Researcher: The target is the BRA-3-like lectin from Diadema antillarum.

Target sequence: MSTTTWYEAFDFCDTLPPVQIGLEYRYPSLLVFESFVEFDFFVNEIASNNSSPSDSYWLNCNDLAVEGEWICLVDREGNTTQFRNWRTGEPNNWHNGVDGQDCGRSWYETFEYDDLFCDNNGKVKPACHVRVSP

Starting minibinder: NLKWLIIMPDYDNELEVFLLIDDDDDDLEEIAVEIVEEAFPDYEIVEVEVLRRRRGYTLFRVRLRRR

This is the structural model for those sequences.
């Protein structure tokens, strides 16, 4: 599975066709967790079984609109979650003297959240989710 | 009930779809296949695997290839 920028991962997920569940259509979007249970399940059941040791996954979280104000989107309609699982010390405002690590990823070691330049390529893989239960 | 659906691209023409269904009934594979076939009509299913079966849930991995 190839790595992408955050923008490429977002676009991939945001252009997938809807999933029909009963009489409703639900639209995929970039991976995000709304609770520790979802996070823990992804790490233990999906990532651990399907990952090489260095895999990381983009999250639908960024502070692109207002620096330092992180937003995590749960769908294509602008709904958000307040759930966060940052690594200790993240997100940080300092990385080699450069601000603007504006996108969230699930870090390979513990899959806790870390921030990275959104146009970084070669480190992070795309994953999409379909929000099923509000 | 479907609880989660995760989609991961694999190569340019394949997808892996992970479905968490909160039931451990044996006919859940048929339900998982139906959901995936309806959602991804341009793909064919090439593999269905039960990754985990526990009291209260079954986790499927469905591998798809673009037609």

Modeller: All structures and effects on binding here are computed, not measured, and may be mistaken.

Researcher: What does A39T do in the binder's helix?

Modeller: It is expected to enhance affinity and becomes the running best. Alanine rests on target V19, while the larger threonine only grazes P17, P18 and V19. Binder K3 gains a backbone hydrogen bond to target V132, and binder M8 loses touch with target M1. These shifts offer no clear explanation for the gain.

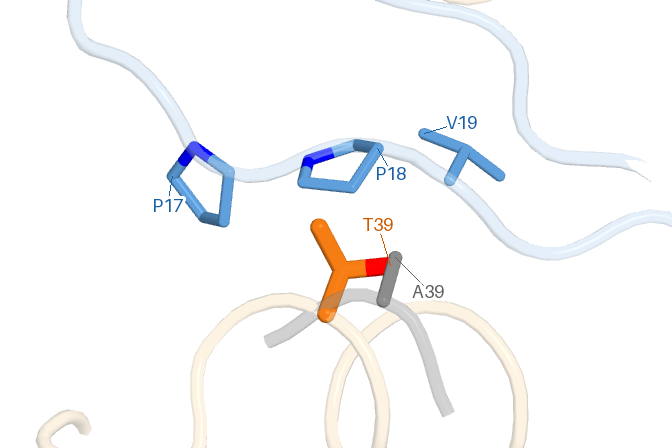
A39T beside target P17, P18 and V19, with the old side chain gray, the new one orange and target residues blue. These views use one predicted model apiece and draw its polar contacts as dashes; the text follows the consensus of the predictions, so the two can differ.

Researcher: With T39 in place, what about M8K/F40L?

Modeller: Predicted binding is sharply reduced. M8, in the binder's first strand, nestles against target F42, Y57 and A127. Lysine keeps only Y57 and adds a hydrogen bond to the target's N50 backbone. In the loop after the binder's helix, F40 lies against target P17, which leucine merely brushes. A charge in a hydrophobic pocket or the weaker loop contact could each be responsible.

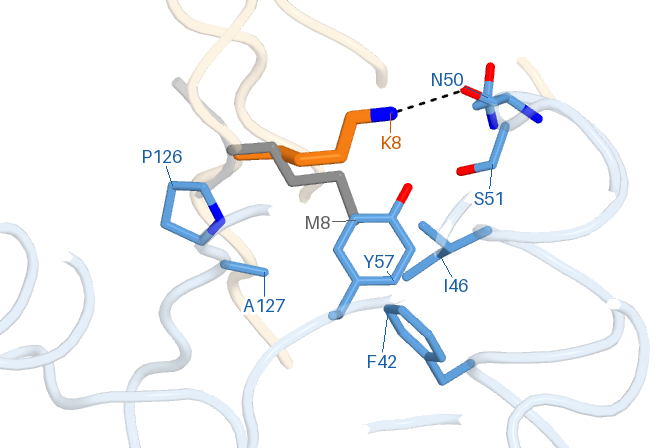
M8K among target F42, N50, Y57 and A127.

Researcher: And F40M/R52H?

Modeller: The pair underperforms badly in silico. Methionine still meets target P17, but without an aromatic face. Histidine, in the binder's third strand, touches target E45 yet loses arginine's salt bridge, as suits a shorter, mostly neutral side chain. The two effects cannot be separated.

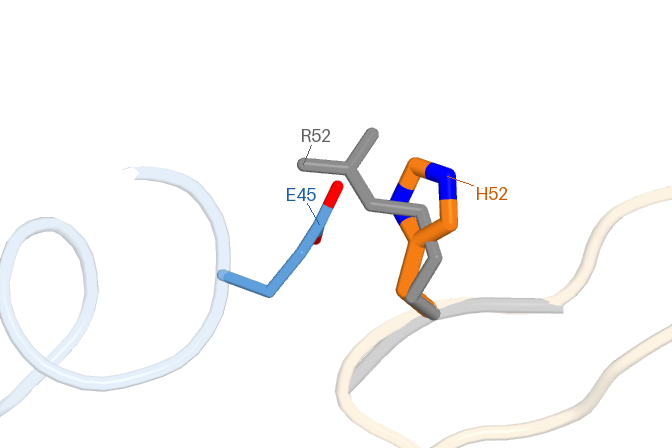
R52H next to target E45.

Researcher: How does F18Y fare in the second strand?

Modeller: Predicted binding is essentially unchanged, so F18 stays. Tyrosine preserves the contact with target I46 and adds packing and a hydrogen bond with N50. That bond may only replace one with water.

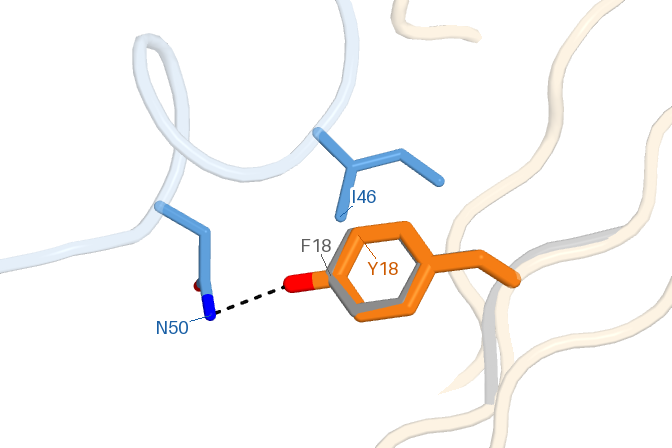
F18Y with target I46 and N50.

Researcher: What happens with L2D, at the start of the first strand?

Modeller: It is expected to reduce affinity. Aspartate still touches target V132, but a carboxylate is probably a poorer partner for valine than leucine is. The backbone bond from binder K3 to that valine also disappears.

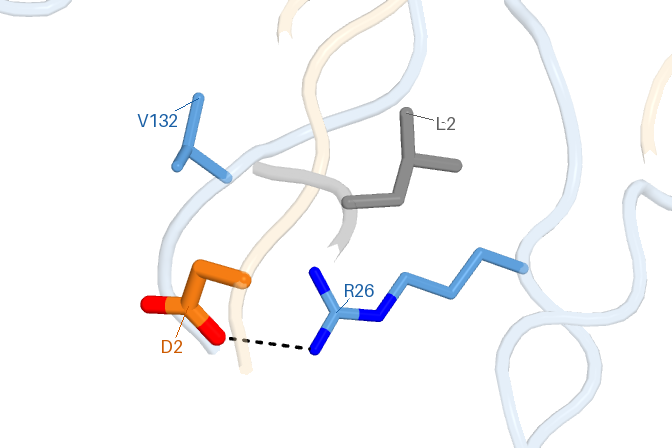
L2D near target R26 and V132, with the old binder laid onto the new pose.

Researcher: Does E38S in the helix matter?

Modeller: It is about level with the running best by the score. Neither side chain makes a lasting contact with the target, which fits the indifference.

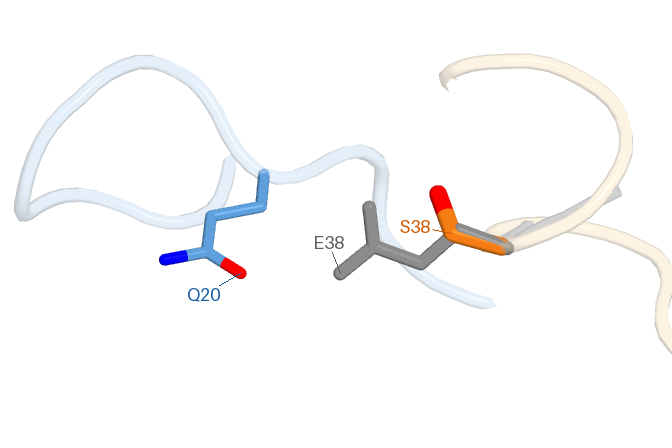
E38S near target Q20.

Researcher: And I35M, in the same helix?

Modeller: Predicted binding hardly moves. Methionine settles against target V19, which isoleucine only skims, while binder K3 loses its backbone bond to target V132. The extra contact brings no net benefit.

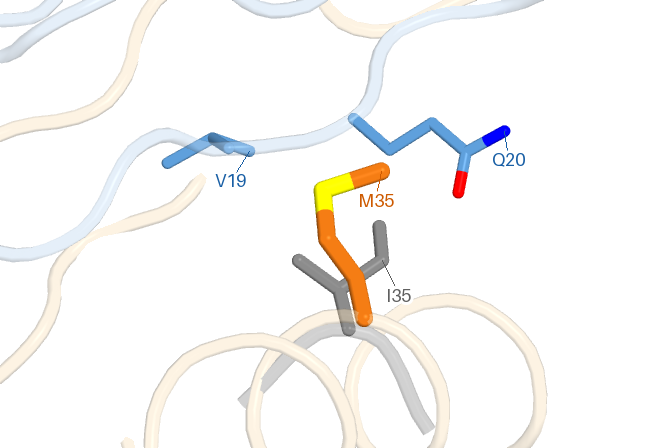
I35M beside target V19 and Q20.

Researcher: What comes of L59A in the fourth strand?

Modeller: It performs much the same in silico. Leucine touches target F41 and E45, and alanine retains only F41, so the leucine's extra reach appears dispensable.

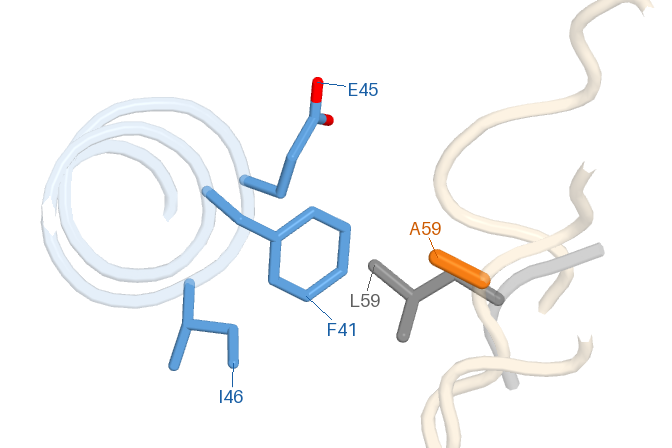
L59A facing target F41, E45 and I46.

Researcher: How about K3R/E38I?

Modeller: Affinity is expected to stay about the same. Binder R3 keeps the backbone bond to target V132 and adds one to S133, while isoleucine just reaches target Q20. Longer pairing at the strand's end seems to count for little, and neither substitution is carried forward.

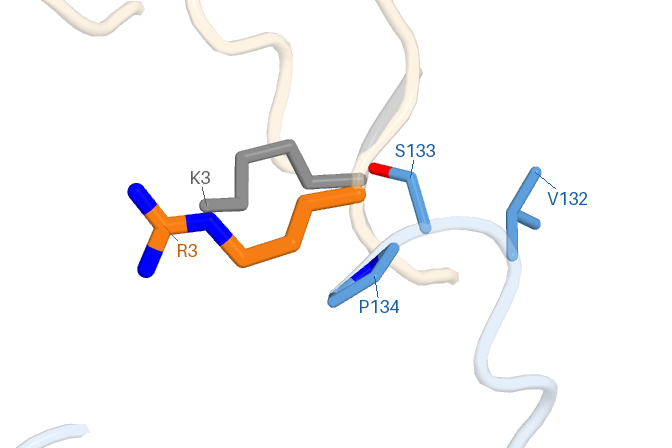
K3R alongside target V132, S133 and P134.

Researcher: What does W4S/L20R do?

Modeller: It outperforms the running best in silico and takes its place. Tryptophan in the first strand lies against target F41 and R131, whereas serine only grazes V132. In the second strand, arginine maintains leucine's contact with target F41, as its hydrocarbon stem allows. Binder Y57 gains a hydrogen bond to target E45 and binder L5 meets target V19, though K3 loses its backbone bond. Removing bulk may let the surfaces settle, and a positive charge may suit this acidic target, but neither substitution can be credited alone.

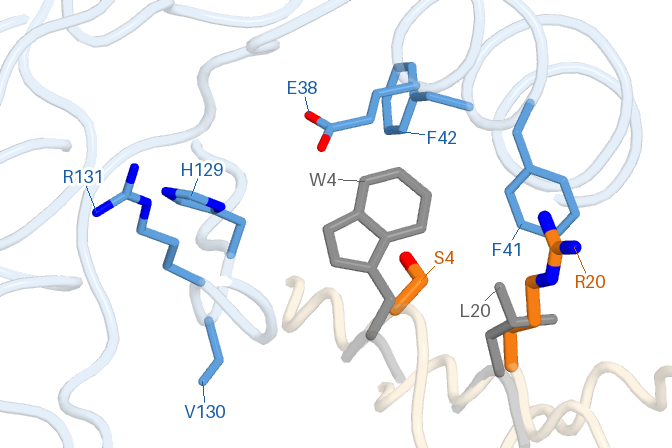
W4S/L20R with target E38, F41, F42 and R131.

Researcher: On the design carrying S4, R20 and T39, what about F40Q?

Modeller: Predicted binding is greatly reduced. Glutamine still touches target P17, but binder I7 loses its contact with target P28. Aromatic rings stack well on proline, and a flexible polar amide is probably a poor stand-in. This suggests that losing F40 may also have hurt the earlier pairs.

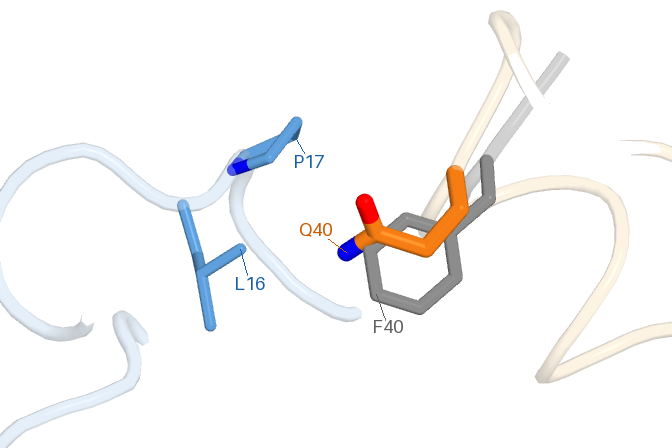
F40Q beside target L16 and P17.

Researcher: And L5H in the first strand?

Modeller: It is far inferior by the score. Histidine keeps leucine's contacts with target V19 and V130, including the backbone bond to V130, while binder L2 slips off target V132. The likely cost is a polar ring pressed against valines.

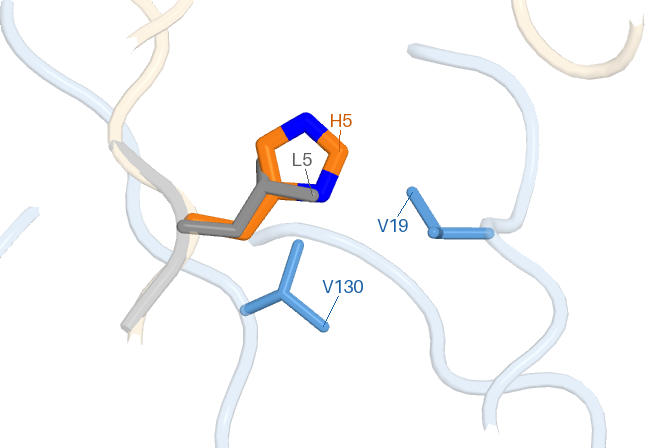
L5H against target V19 and V130.

Researcher: What is the result of M8W/F40W?

Modeller: Together they are expected to reduce affinity substantially. Binder W8 adds target I46 and N50 to methionine's contacts, and W40 stays on target P17. However, binder I6 trades target H129 for F42, and binder L2 loses target V132. Either large ring might be displacing the first strand.

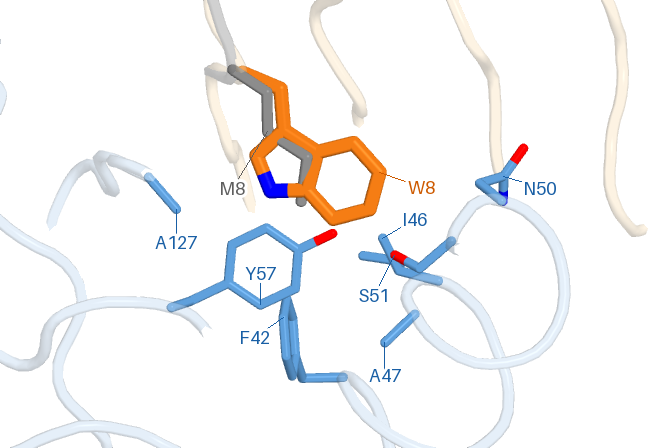
M8W among target F42, I46, N50, Y57 and A127.

Researcher: How does L5I/L59R compare?

Modeller: It underperforms in silico. Isoleucine preserves the contacts with target V19 and V130. Arginine forms a salt bridge with target E45 but gives up I46, and binder Y57 loses both its hydrogen bond to E45 and its contact with F41. Binder L2 also leaves target V132. Since alanine was tolerated at 59 in an earlier design, arginine may interfere with its neighbours, though isoleucine's different branching could equally be at fault.

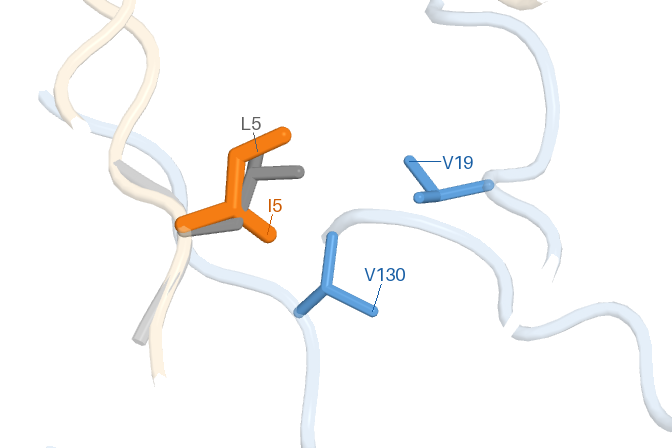
L5I with target V19 and V130.

Researcher: And M8P/L51F?

Modeller: Predicted binding falls steeply, and no reliable bound arrangement emerges, so new contacts cannot be read. Beforehand, binder M8 sits against target F42, Y57 and A127, while L51 in the third strand only skims target E45 and N49. Proline lacks a backbone NH and tends to disrupt strands, making it the likelier, though unproven, cause.

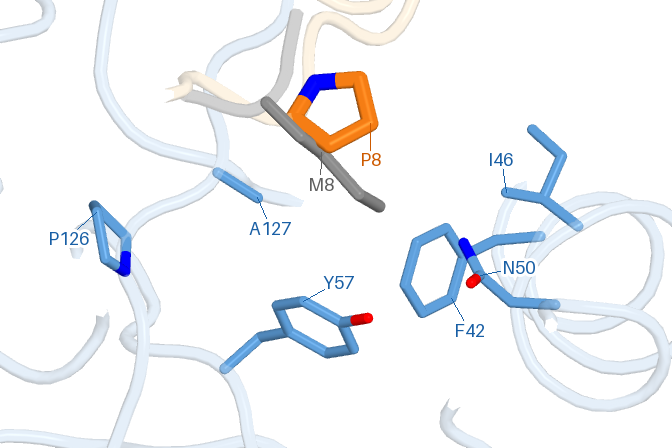
M8P with target F42, Y57, P126 and A127.

Researcher: What does F18I change?

Modeller: Predicted binding is about unchanged. Isoleucine covers target I46 and N50 as phenylalanine does. Taken with the tyrosine result, this suggests that several sizeable hydrophobic shapes fit here.

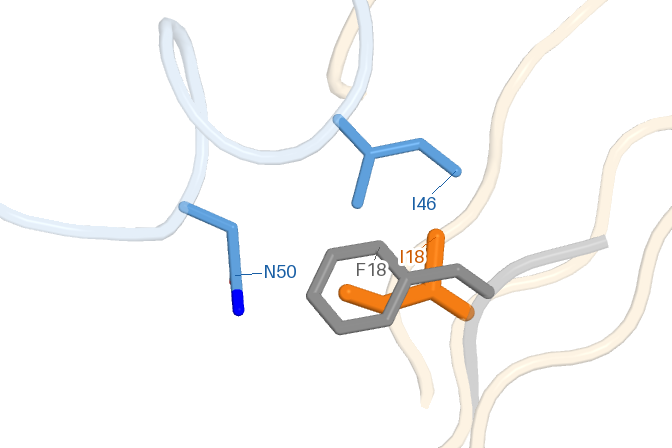
F18I against target I46 and N50.

Researcher: And I6V in the first strand?

Modeller: It roughly ties by the score, so I6 remains. The shorter valine holds on to target I46 and loses H129, apparently at little cost.

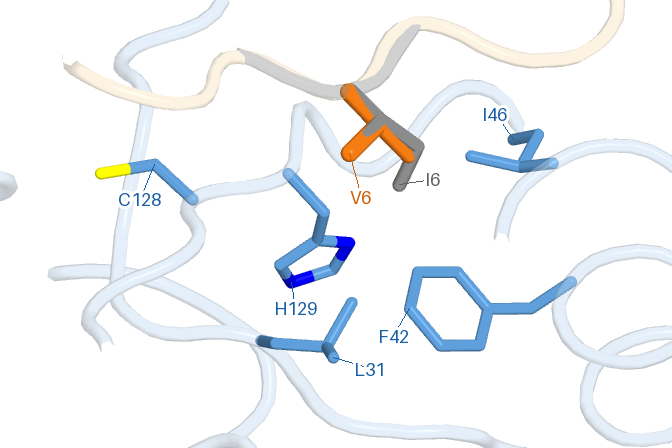
I6V near target F42, I46 and H129.

Researcher: Which design is best overall?

Modeller: The one carrying W4S/L20R/A39T. It far outperforms the start in silico, and its interface is predicted with confidence.

Final sequence: NLKSLIIMPDYDNELEVFLRIDDDDDDLEEIAVEIVEETFPDYEIVEVEVLRRRRGYTLFRVRLRRR

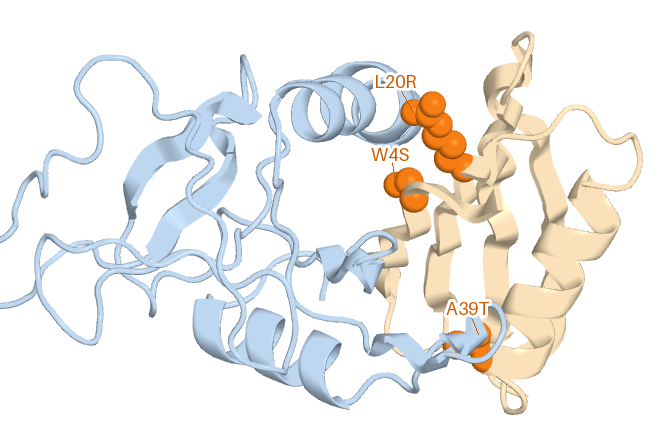
The final complex, with the target pale blue, the binder pale orange and side chains that differ from the start as orange spheres.

Researcher: What does this target want from a binder?

Modeller: The predictions favor a first strand that pairs with the target's backbone, through binder L5 to V130 and binder I7 to C128, and presents hydrophobic side chains. Leucine suits binder position 2, on target I21 and V132, and position 5, on target V19 and V130. Phenylalanine at binder 40 is favored against target P17. Binder M8 in the pocket of target F42, Y57 and A127, and the salt bridge from binder R52 to target E45, look worth keeping, although neither was changed alone.

The modelled gains come from T39 and from S4 with R20. Binder positions 3, 6, 18, 35 and 38 tolerate the changes tried, and 59 accepts alanine. The predictions argue against charged or polar replacements at 2, 5 and 40 and, less certainly, against lysine, tryptophan or proline at 8. An added contact or salt bridge does not by itself improve predicted binding.